# An antibody Fv against TonB from Burkholderiales

A tryptophan near the end of the target chain was the landmark of this site on the energy transducer TonB from Burkholderiales. It lay in a strand beside a helix, just before a short tail ending in glutamate. The binding verdicts here came from scoring predicted structures, so both structures and outcomes were computed, not measured.

Target sequence: MEEEGTVSLRFLVGADGKVIQSEVEKSSGFKRLDEAARAGLSKCAFKPATVDGKPEQGWASMKYTWRLE

Starting antibody Fv: VH: EVQLVESGGGVVQPGGSLRLSCAASGFTFFIHNMHWVRQAPGKGLEWVSVIRALISKPYYADSVKGRFSISRDDSKNSLYLQMNSLRTEDTALYYCAKNPLELESDYSTFTHGMAVWGQGTTVTVSS VL: QSVLTQPPSASGTPGQRVTISCSGSSSNIGGYRVNWYQQLPGTAPKLLIYSNNNRASGVPDRFSGSKSGTSASLAISGLQSEDEADYYCAALDSNYAFVFGGGTKLTVL

Predicted structure:
């Protein structure tokens, strides 16, 4: 049985764009897929939140869908 | 610009081995499923293998199971196909293709299908 | 023999509508989404249709796909000379292998 589904993640993105903290908000139904997505996407750099044009840390949401087809 | 460039093709005798490479650029490689597809001269497309993003789980066509091994190196943005015990029926142009991912965020959209293919690398198995 | 069956050839004149069939089984098309690829002579394949009926980016709206039961169809309306190419359907199967149709050579007369 192949593991497929959508995982919802939250990333706390620092002012420098790097991920400080990451959470699984909604499981895909498969813990291994959830952790692979969280850990892998945590290595990305993201555009930080801004307040008055200055970068600040903030939460961002993401959904990643596991699918062969 | 998104690019996939295959290499490593050549001429080998039956029973021989080759290792194909696919160099990727212009996109975030590690989050995409990656495929090998081949086309024998004058023939149609035949899917060979896919390796899943992140968990790197491989799947193979029955015709190549036990002989071919797909792998990826996300740090080098590269996809590989180790081909062993080659047969004359493995003679083909081998394409690398990226599978889309479904990633929804404040900053991205879905990508779909085998949206990008390389130009291929030729493998000839003959005595 | 291809797992998915397509007619080996199709033809039409400019402006006509042509359909290309793709016949499979419950173990592939019946349970999984269908993609269509166009291959112009001497070039790599190009995705036309994904997930049964969605056009890939840049594909004109005269291309459309559909799926019913264990079969899929690609329709090309307003046929143009540049549509002369080979067309392949593809789907995942229940063994988690992708399968292609044998291809259809479309000739524009």
């Amino acid at each position: 049985m192949e593991e497929e589904g959508t995982v919802s993640l939250r990333f706390l993105v620092g002012a420098d764009g790097k991920v400080i903290q990451s959470e699984v908000e909604k499981s895909s139904g498969f813990k291994r897929l959830d952790e692979a997505a969280r850990a892998g996407l945590s290595k990305c750099a993201f555009k930080p939140a801004t307040v008055d044009g200055k970068p600040e840390q903030g939460w961002a949401s993401m959904k990643y869908t596991w699918r062969l087809e | 610009e998104v690019q996939l460039v295959e290499s490593g093709g050549g001429v080998v005798q039956p029973g021989g081995s080759l290792r194909l490479s696919c160099a990727a650029s212009g996109f975030t490689f590690f989050i995409h499923n990656m495929h090998w597809v081949r086309q024998a001269p004058g023939k149609g497309l035949e899917w060979v293998s896919v390796i899943r993003a992140l968990i790197s789980k491989p799947y193979y066509a029955d015709s190549v199971k036990g002989r071919f091994s797909i792998s990826r190196d996300d740090s080098k943005n590269s996809l590989y196909l180790q081909m062993n015990s080659l047969r004359t029926e493995d003679t083909a142009l081998y394409y690398c293709a990226k599978n889309p991912l479904e990633l929804e965020s404040d900053y991205s959209t879905f990508t779909h299908g085998m949206a990008v293919w390389g130009q291929g690398t030729t493998v000839t198995v003959s005595s | 023999q291809s797992v998915l069956t397509q007619p080996p050839s199709a033809s039409g004149t400019p402006g006509q509508r042509v359909t290309i069939s793709c016949s499979g089984s419950s173990s592939n098309i019946g349970g999984y989404r269908v993609n269509w690829y166009q291959q112009l002579p001497g070039t790599a394949p190009k995705l036309l249709i994904y997930s049964n009926n969605n056009r890939a980016s840049g594909v004109p709206d005269r291309f459309s796909g559909s799926k019913s039961g264990t079969s899929a169809s690609l329709a090309i309306s307003g046929l143009q000379s540049e549509d002369e190419a080979d067309y392949y359907c593809a789907a995942l199967d229940s063994n988690y292998a992708f399968v292609f149709g044998g291809g259809t050579k479309l000739t524009v007369l």

Numbering runs sequentially along each chain shown and follows no antibody scheme.

## Round 1: light-chain p.Phe98Leu

Against the starting design, light-chain p.Phe98Leu likely won on binding. In CDR-L3, the phenylalanine had rested against target Leu68 and Glu69, whereas leucine only grazed Glu69. Light-chain Tyr32 and Arg33 also gave up contacts with Glu69, so the contacts did not explain the gain. The change was kept.

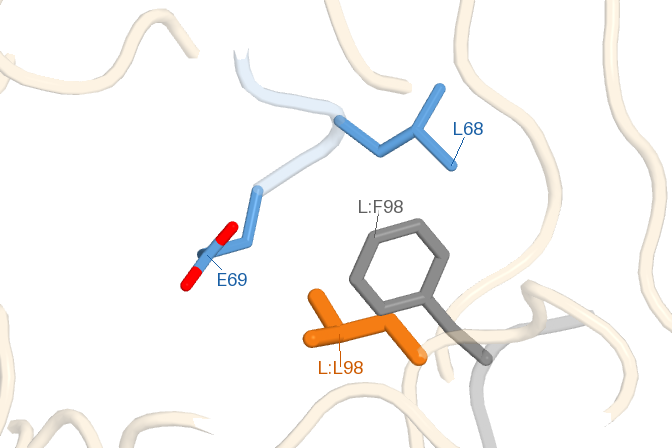
Light-chain p.Phe98Leu near target Leu68 and Glu69, with the old side chain gray, the new one orange and target residues blue. Dashes in these pictures mark polar contacts in a single prediction; the discussion ignores those that don't recur across predictions.

## Round 2: heavy-chain p.Leu54Met

The predicted effect of heavy-chain p.Leu54Met, judged against the best design so far, was an improvement. Like leucine, methionine at this CDR-H2 position nestled against target Ala37, Tyr64 and Trp66. Heavy-chain Phe30, His35 and Glu102 newly reached target Leu41, Glu69 and Thr65, respectively. The flexible, unbranched side chain may have let the surrounding loops settle closer. It was carried forward.

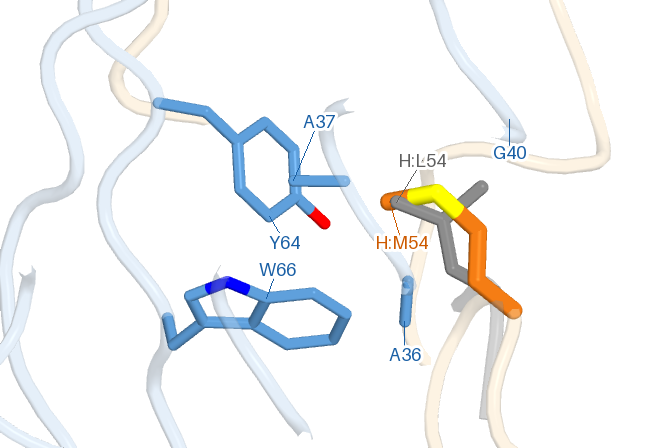
Heavy-chain p.Leu54Met with target Ala37, Tyr64 and Trp66.

## Round 3: heavy-chain p.Phe30Val/p.Leu101Val

For heavy-chain p.Phe30Val/p.Leu101Val, the prediction was a loss of affinity. Phe30 in CDR-H1 had covered target Gly40, Leu41 and Cys44, but valine scarcely reached Gly40 and Cys44. In CDR-H3, Val101 preserved the leucine's contact with target Tyr64. Poorer coverage of the helix was a plausible cause, though neither change was tested alone. Both were dropped.

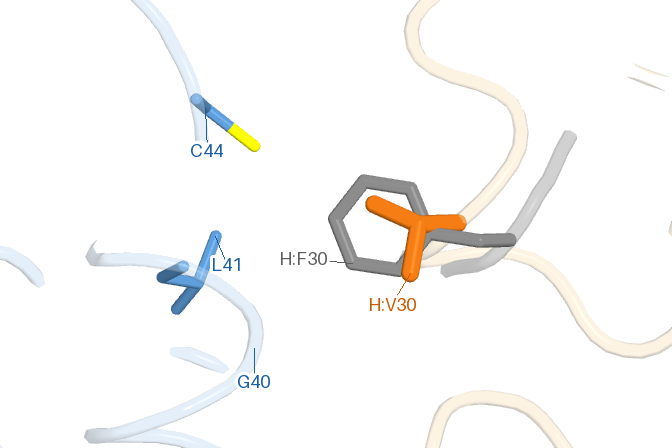
Heavy-chain p.Phe30Val with target Gly40, Leu41 and Cys44.

## Round 4: heavy-chain p.Leu103Phe

In the heavy-chain p.Leu103Phe variant, the modelled interaction was weakened. The CDR-H3 ring retained leucine's contacts with target Met62 and Tyr64 and extended to Leu41, while light-chain Ser51 gained a hydrogen bond to target Arg67. However, heavy-chain Glu102 stopped nestling against target Thr65, suggesting that the extra bulk shifted the loop. Leucine stayed.

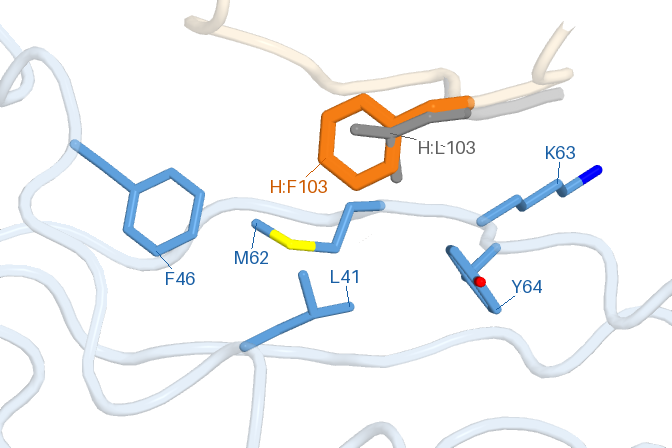
Heavy-chain p.Leu103Phe with target Leu41, Met62 and Tyr64.

## Round 5: heavy-chain p.Arg52Ser

Against the best design so far, heavy-chain p.Arg52Ser likely lost on binding by a wide margin. Arg52 in CDR-H2 had hydrogen-bonded to the backbone of target Glu3 and leaned on Leu68. The variant could not be placed reliably on the target, perhaps because serine lacked the reach to bridge the target's two ends. It was discarded.

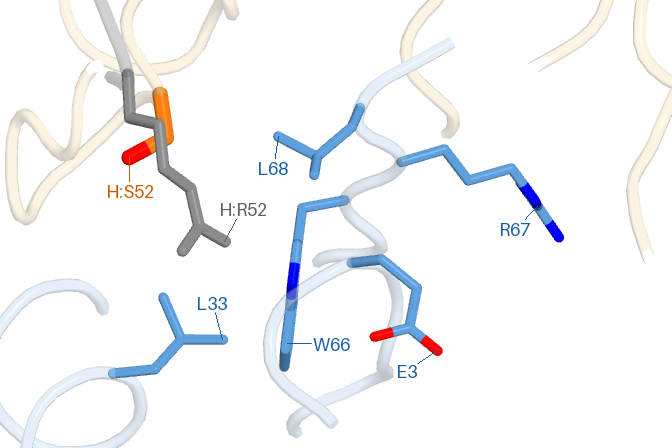
Heavy-chain p.Arg52Ser with target Glu3 and Leu68.

## Round 6: heavy-chain p.Ile55Gly

The computed effect of heavy-chain p.Ile55Gly on binding was a large reduction. This CDR-H2 isoleucine had sat against target Leu33 and Trp66, and without it the model found no dependable complex. Glycine probably left that hydrophobic patch uncovered and may also have loosened the loop. Isoleucine remained.

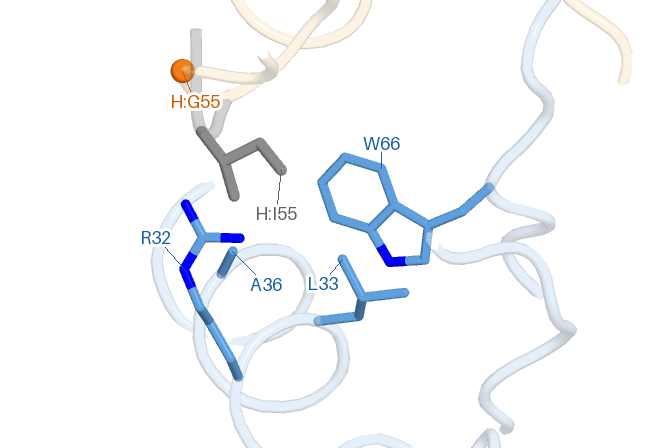
Heavy-chain p.Ile55Gly with target Leu33 and Trp66.

## Round 7: heavy-chain p.Arg52Phe/p.Asp106Tyr

For heavy-chain p.Arg52Phe/p.Asp106Tyr, a large loss of affinity was predicted. Phenylalanine could not supply arginine's hydrogen bond to target Glu3. Asp106 in CDR-H3 had touched target Ala60 and hydrogen-bonded to the Ser61 backbone. The variant's placement was uncertain. Losing Arg52 could have sufficed, as in round 5, but the changes were not separated, and neither was kept.

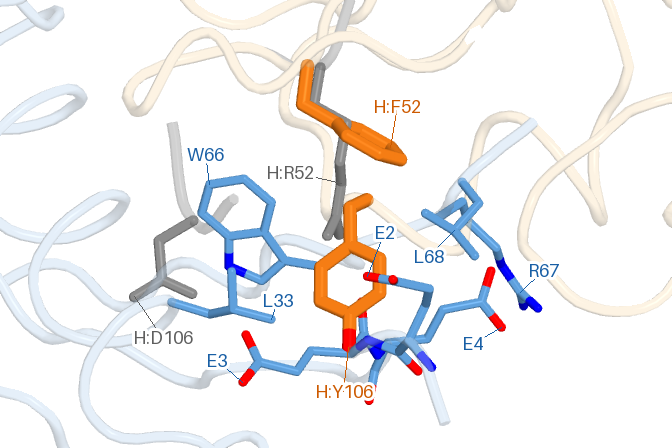
Heavy-chain p.Arg52Phe/p.Asp106Tyr laid onto the earlier design's pose, with target Glu3, Trp66 and Leu68.

## Round 8: light-chain p.Arg33Trp

In the light-chain p.Arg33Trp variant, the predicted interaction was greatly weakened. Arg33 in CDR-L1 had formed salt bridges with target Glu4 and Glu69, despite lying against the like-charged target Arg67. Tryptophan yielded no trustworthy binding mode, suggesting that pairing with the glutamates outweighed that repulsion, or that the ring did not fit. Arginine was retained.

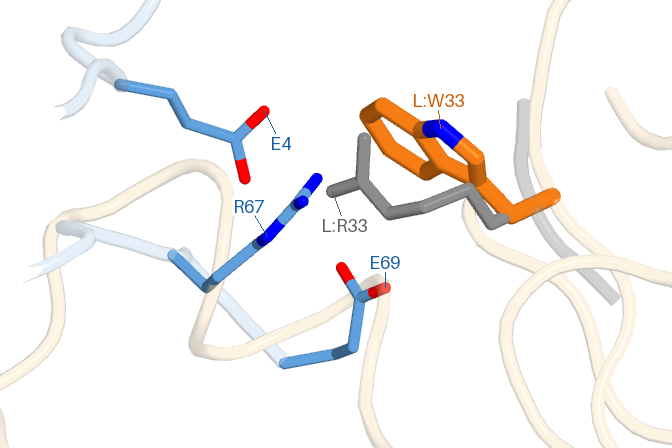
Light-chain p.Arg33Trp laid onto the earlier design's pose, with target Glu4, Arg67 and Glu69.

## Round 9: heavy-chain p.Glu102Asp/p.Asp106Gly

Against the best design so far, heavy-chain p.Glu102Asp/p.Asp106Gly likely lost heavily on binding. Glu102 had paired backbone to backbone with target Thr65 and formed a salt bridge with Arg67, while Asp106 held target Ser61. No convincing complex emerged. The shorter aspartate may have fallen short of Arg67, or glycine may have slackened CDR-H3. Both were set aside.

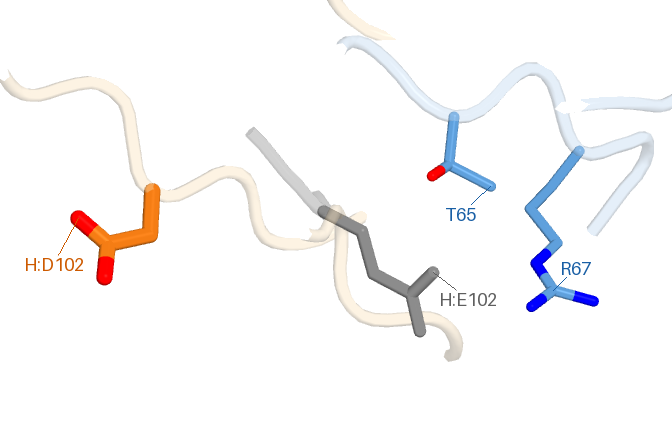
Heavy-chain p.Glu102Asp laid onto the earlier design's pose, with target Thr65 and Arg67.

## Round 10: heavy-chain p.Asn33Gly

The expected effect of heavy-chain p.Asn33Gly on binding was a steep reduction. The CDR-H1 asparagine had hydrogen-bonded to the backbone of target Arg67, and the glycine variant could not be positioned with confidence. The amide probably helped fix the target's tail in place. Asparagine stayed.

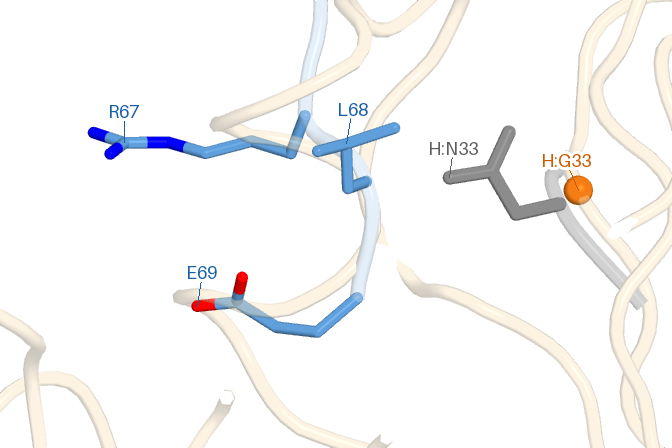
Heavy-chain p.Asn33Gly laid onto the earlier design's pose, with target Arg67, Leu68 and Glu69.

## Round 11: heavy-chain p.Tyr59Arg/p.Asn99Tyr

For heavy-chain p.Tyr59Arg/p.Asn99Tyr, a large gain of affinity was predicted. In CDR-H2, Arg59 still lay against target Glu2 and Leu68, but traded tyrosine's hydrogen bond with Glu2 for one to the Leu68 backbone. In CDR-H3, Tyr99 stayed against target Glu69 without asparagine's bond to its backbone.

Heavy-chain His35 and Arg52 gained hydrogen bonds to the backbones of target Glu69 and Arg67, respectively, although heavy-chain Ile55 left target Leu33 and light-chain Tyr96 lost its bond to target Glu2. A firmer hold on the tail, with added positive charge near its acidic surroundings, may explain the result. Neither change could be credited alone, and both were carried forward.

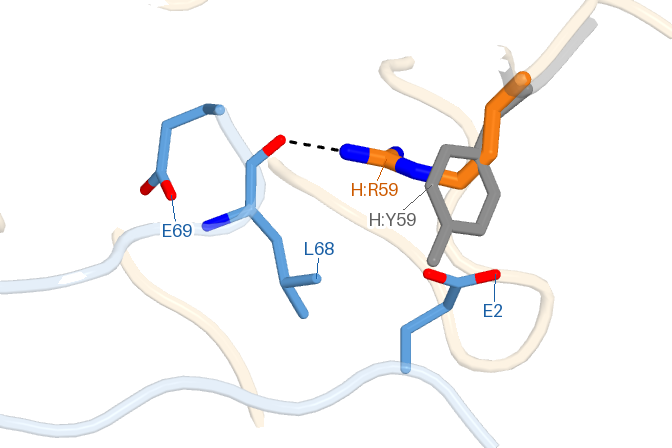
Heavy-chain p.Tyr59Arg with target Glu2, Leu68 and Glu69.

## Round 12: heavy-chain p.Tyr107His

In the heavy-chain p.Tyr107His variant, the modelled interaction was much weaker. The CDR-H3 tyrosine had lain against target Lys47 and Ala60, whereas histidine made no consistent contact. The smaller, more polar ring was probably a poor partner for the alanine and the lysine's aliphatic stem. Tyrosine was retained.

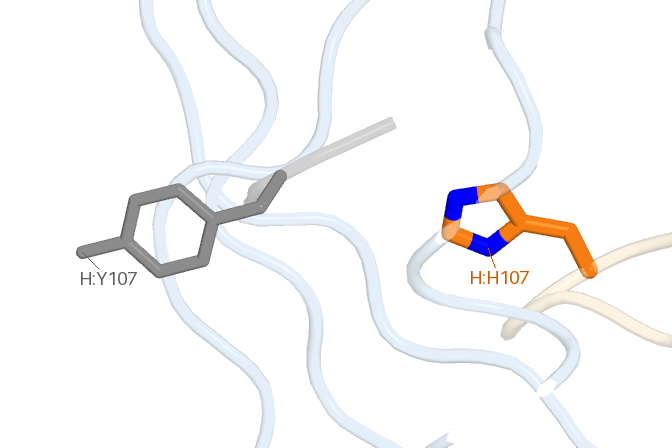
Heavy-chain p.Tyr107His, with the old binder laid onto the new pose.

## Round 13: heavy-chain p.Asp106Ser

Against the best design so far, heavy-chain p.Asp106Ser likely tied on binding. Serine only brushed target Ser61, giving up aspartate's hydrogen bonds there and its contact with Ala60. Those interactions apparently added little, which hinted that the accompanying changes mattered in rounds 7 and 9, though tyrosine and glycine could have behaved differently. Aspartate stayed.

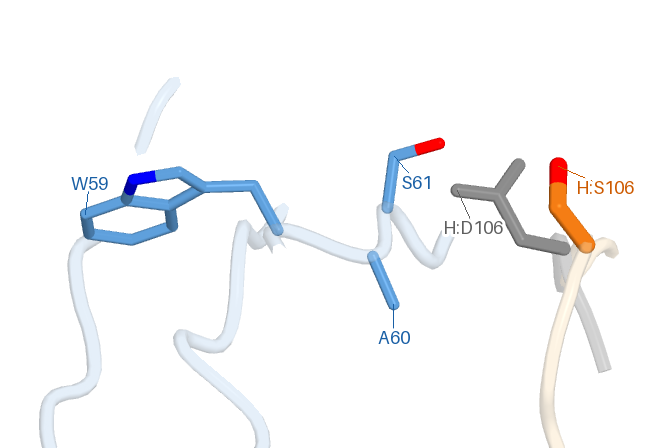
Heavy-chain p.Asp106Ser with target Trp59, Ala60 and Ser61.

## Round 14: heavy-chain p.Glu104Arg

The predicted effect of heavy-chain p.Glu104Arg on binding was a large reduction. Glu104 in CDR-H3 had rested against target Lys63 and paired with its backbone. The arginine variant had no reliable placement. Setting a positive charge beside the lysine may have disrupted the strand pairing. The change was dropped.

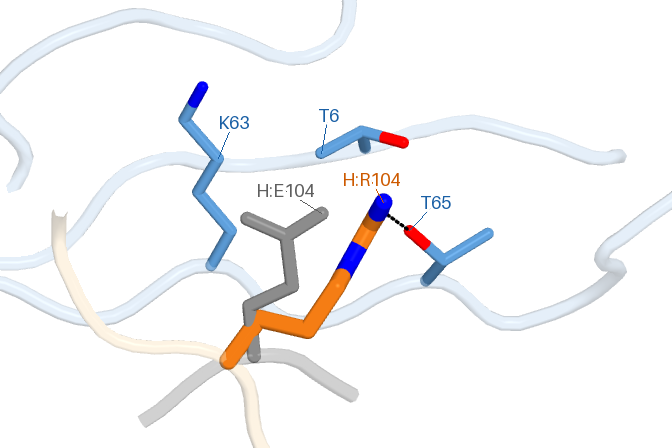
Heavy-chain p.Glu104Arg with target Thr6, Lys63 and Thr65.

## Round 15: heavy-chain p.Glu102Asp / light-chain p.Leu92Gln

For heavy-chain p.Glu102Asp / light-chain p.Leu92Gln, the prediction was a severe loss of affinity, with no credible complex. Aspartate again shortened the partner of target Arg67, while glutamine put a polar group where Leu92 in CDR-L3 had met target Leu68. The echo of round 9 cast suspicion on Asp102, but it was never tested alone. Neither change was kept.

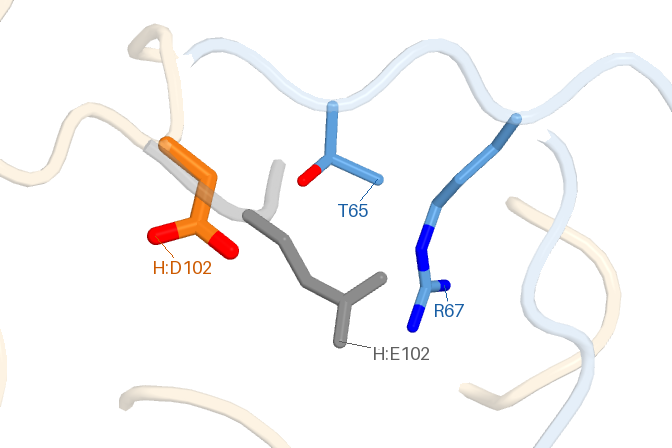
Heavy-chain p.Glu102Asp with target Thr65 and Arg67.

## Round 16: heavy-chain p.Asp106Ser/p.Tyr107His

In the heavy-chain p.Asp106Ser/p.Tyr107His variant, the computed interaction was sharply weakened. Ser106 hardly met target Ser61, and His107 lost hold of target Lys47 and Ala60. Farther away, heavy-chain His35 and Arg59 lost contacts with the target's ends. Rounds 12 and 13 pointed to histidine as the main cause. The pair was discarded.

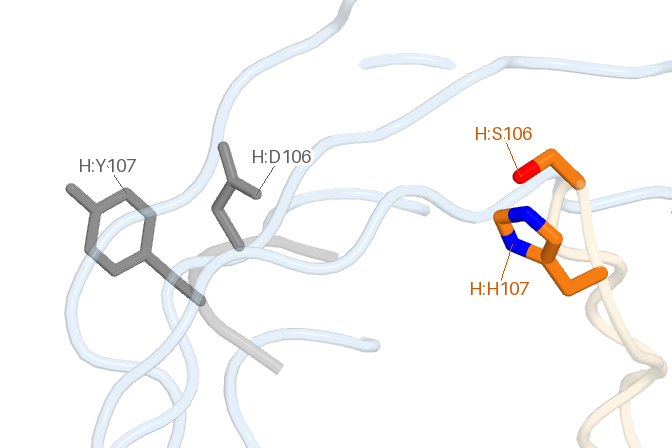
Heavy-chain p.Asp106Ser/p.Tyr107His, with the old binder laid onto the new pose.

## The resulting design

The best design overall came from round 11 and combined light-chain p.Phe98Leu with heavy-chain p.Leu54Met/p.Tyr59Arg/p.Asn99Tyr. Its interface was modelled with confidence, and its predicted binding was far better than the starting design's.

Final sequence: VH: EVQLVESGGGVVQPGGSLRLSCAASGFTFFIHNMHWVRQAPGKGLEWVSVIRAMISKPRYADSVKGRFSISRDDSKNSLYLQMNSLRTEDTALYYCAKYPLELESDYSTFTHGMAVWGQGTTVTVSS VL: QSVLTQPPSASGTPGQRVTISCSGSSSNIGGYRVNWYQQLPGTAPKLLIYSNNNRASGVPDRFSGSKSGTSASLAISGLQSEDEADYYCAALDSNYALVFGGGTKLTVL

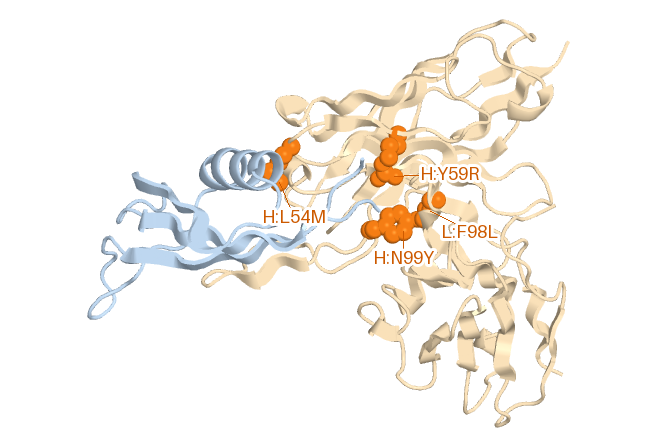
The whole final complex, with the target pale blue, the binder pale orange and side chains that differ from the start as orange spheres.

## What the predictions favored

Along the target strand, the predictions favored backbone pairing by heavy-chain Glu102 and Glu104, with acidic side chains beside target Arg67 and Lys63. Heavy-chain Tyr107 was preferred against target Lys47 and Ala60, while heavy-chain position 106 tolerated serine.

Between strand and helix, they favored well-fitted hydrophobic side chains: heavy-chain Met54 at target Tyr64 and Trp66, Leu103 at target Met62 and Tyr64 and, less certainly, Phe30 over target Gly40 and Cys44. Heavy-chain Ile55 was preferred to glycine, although its contacts did not persist in the final model.

At the target's acidic ends, they favored hydrogen-bond donors and positive charge: heavy-chain Asn33, His35 and Arg52, the Arg59 and Tyr99 pair, and light-chain Arg33. Leucine did better than phenylalanine at light-chain position 98.

The predictions argued against shrinking heavy-chain Asn33, Arg52, Ile55 or Tyr107, enlarging heavy-chain Leu103, reversing the charge of heavy-chain Glu104, replacing light-chain Arg33 with tryptophan and, more tentatively, shortening heavy-chain Glu102.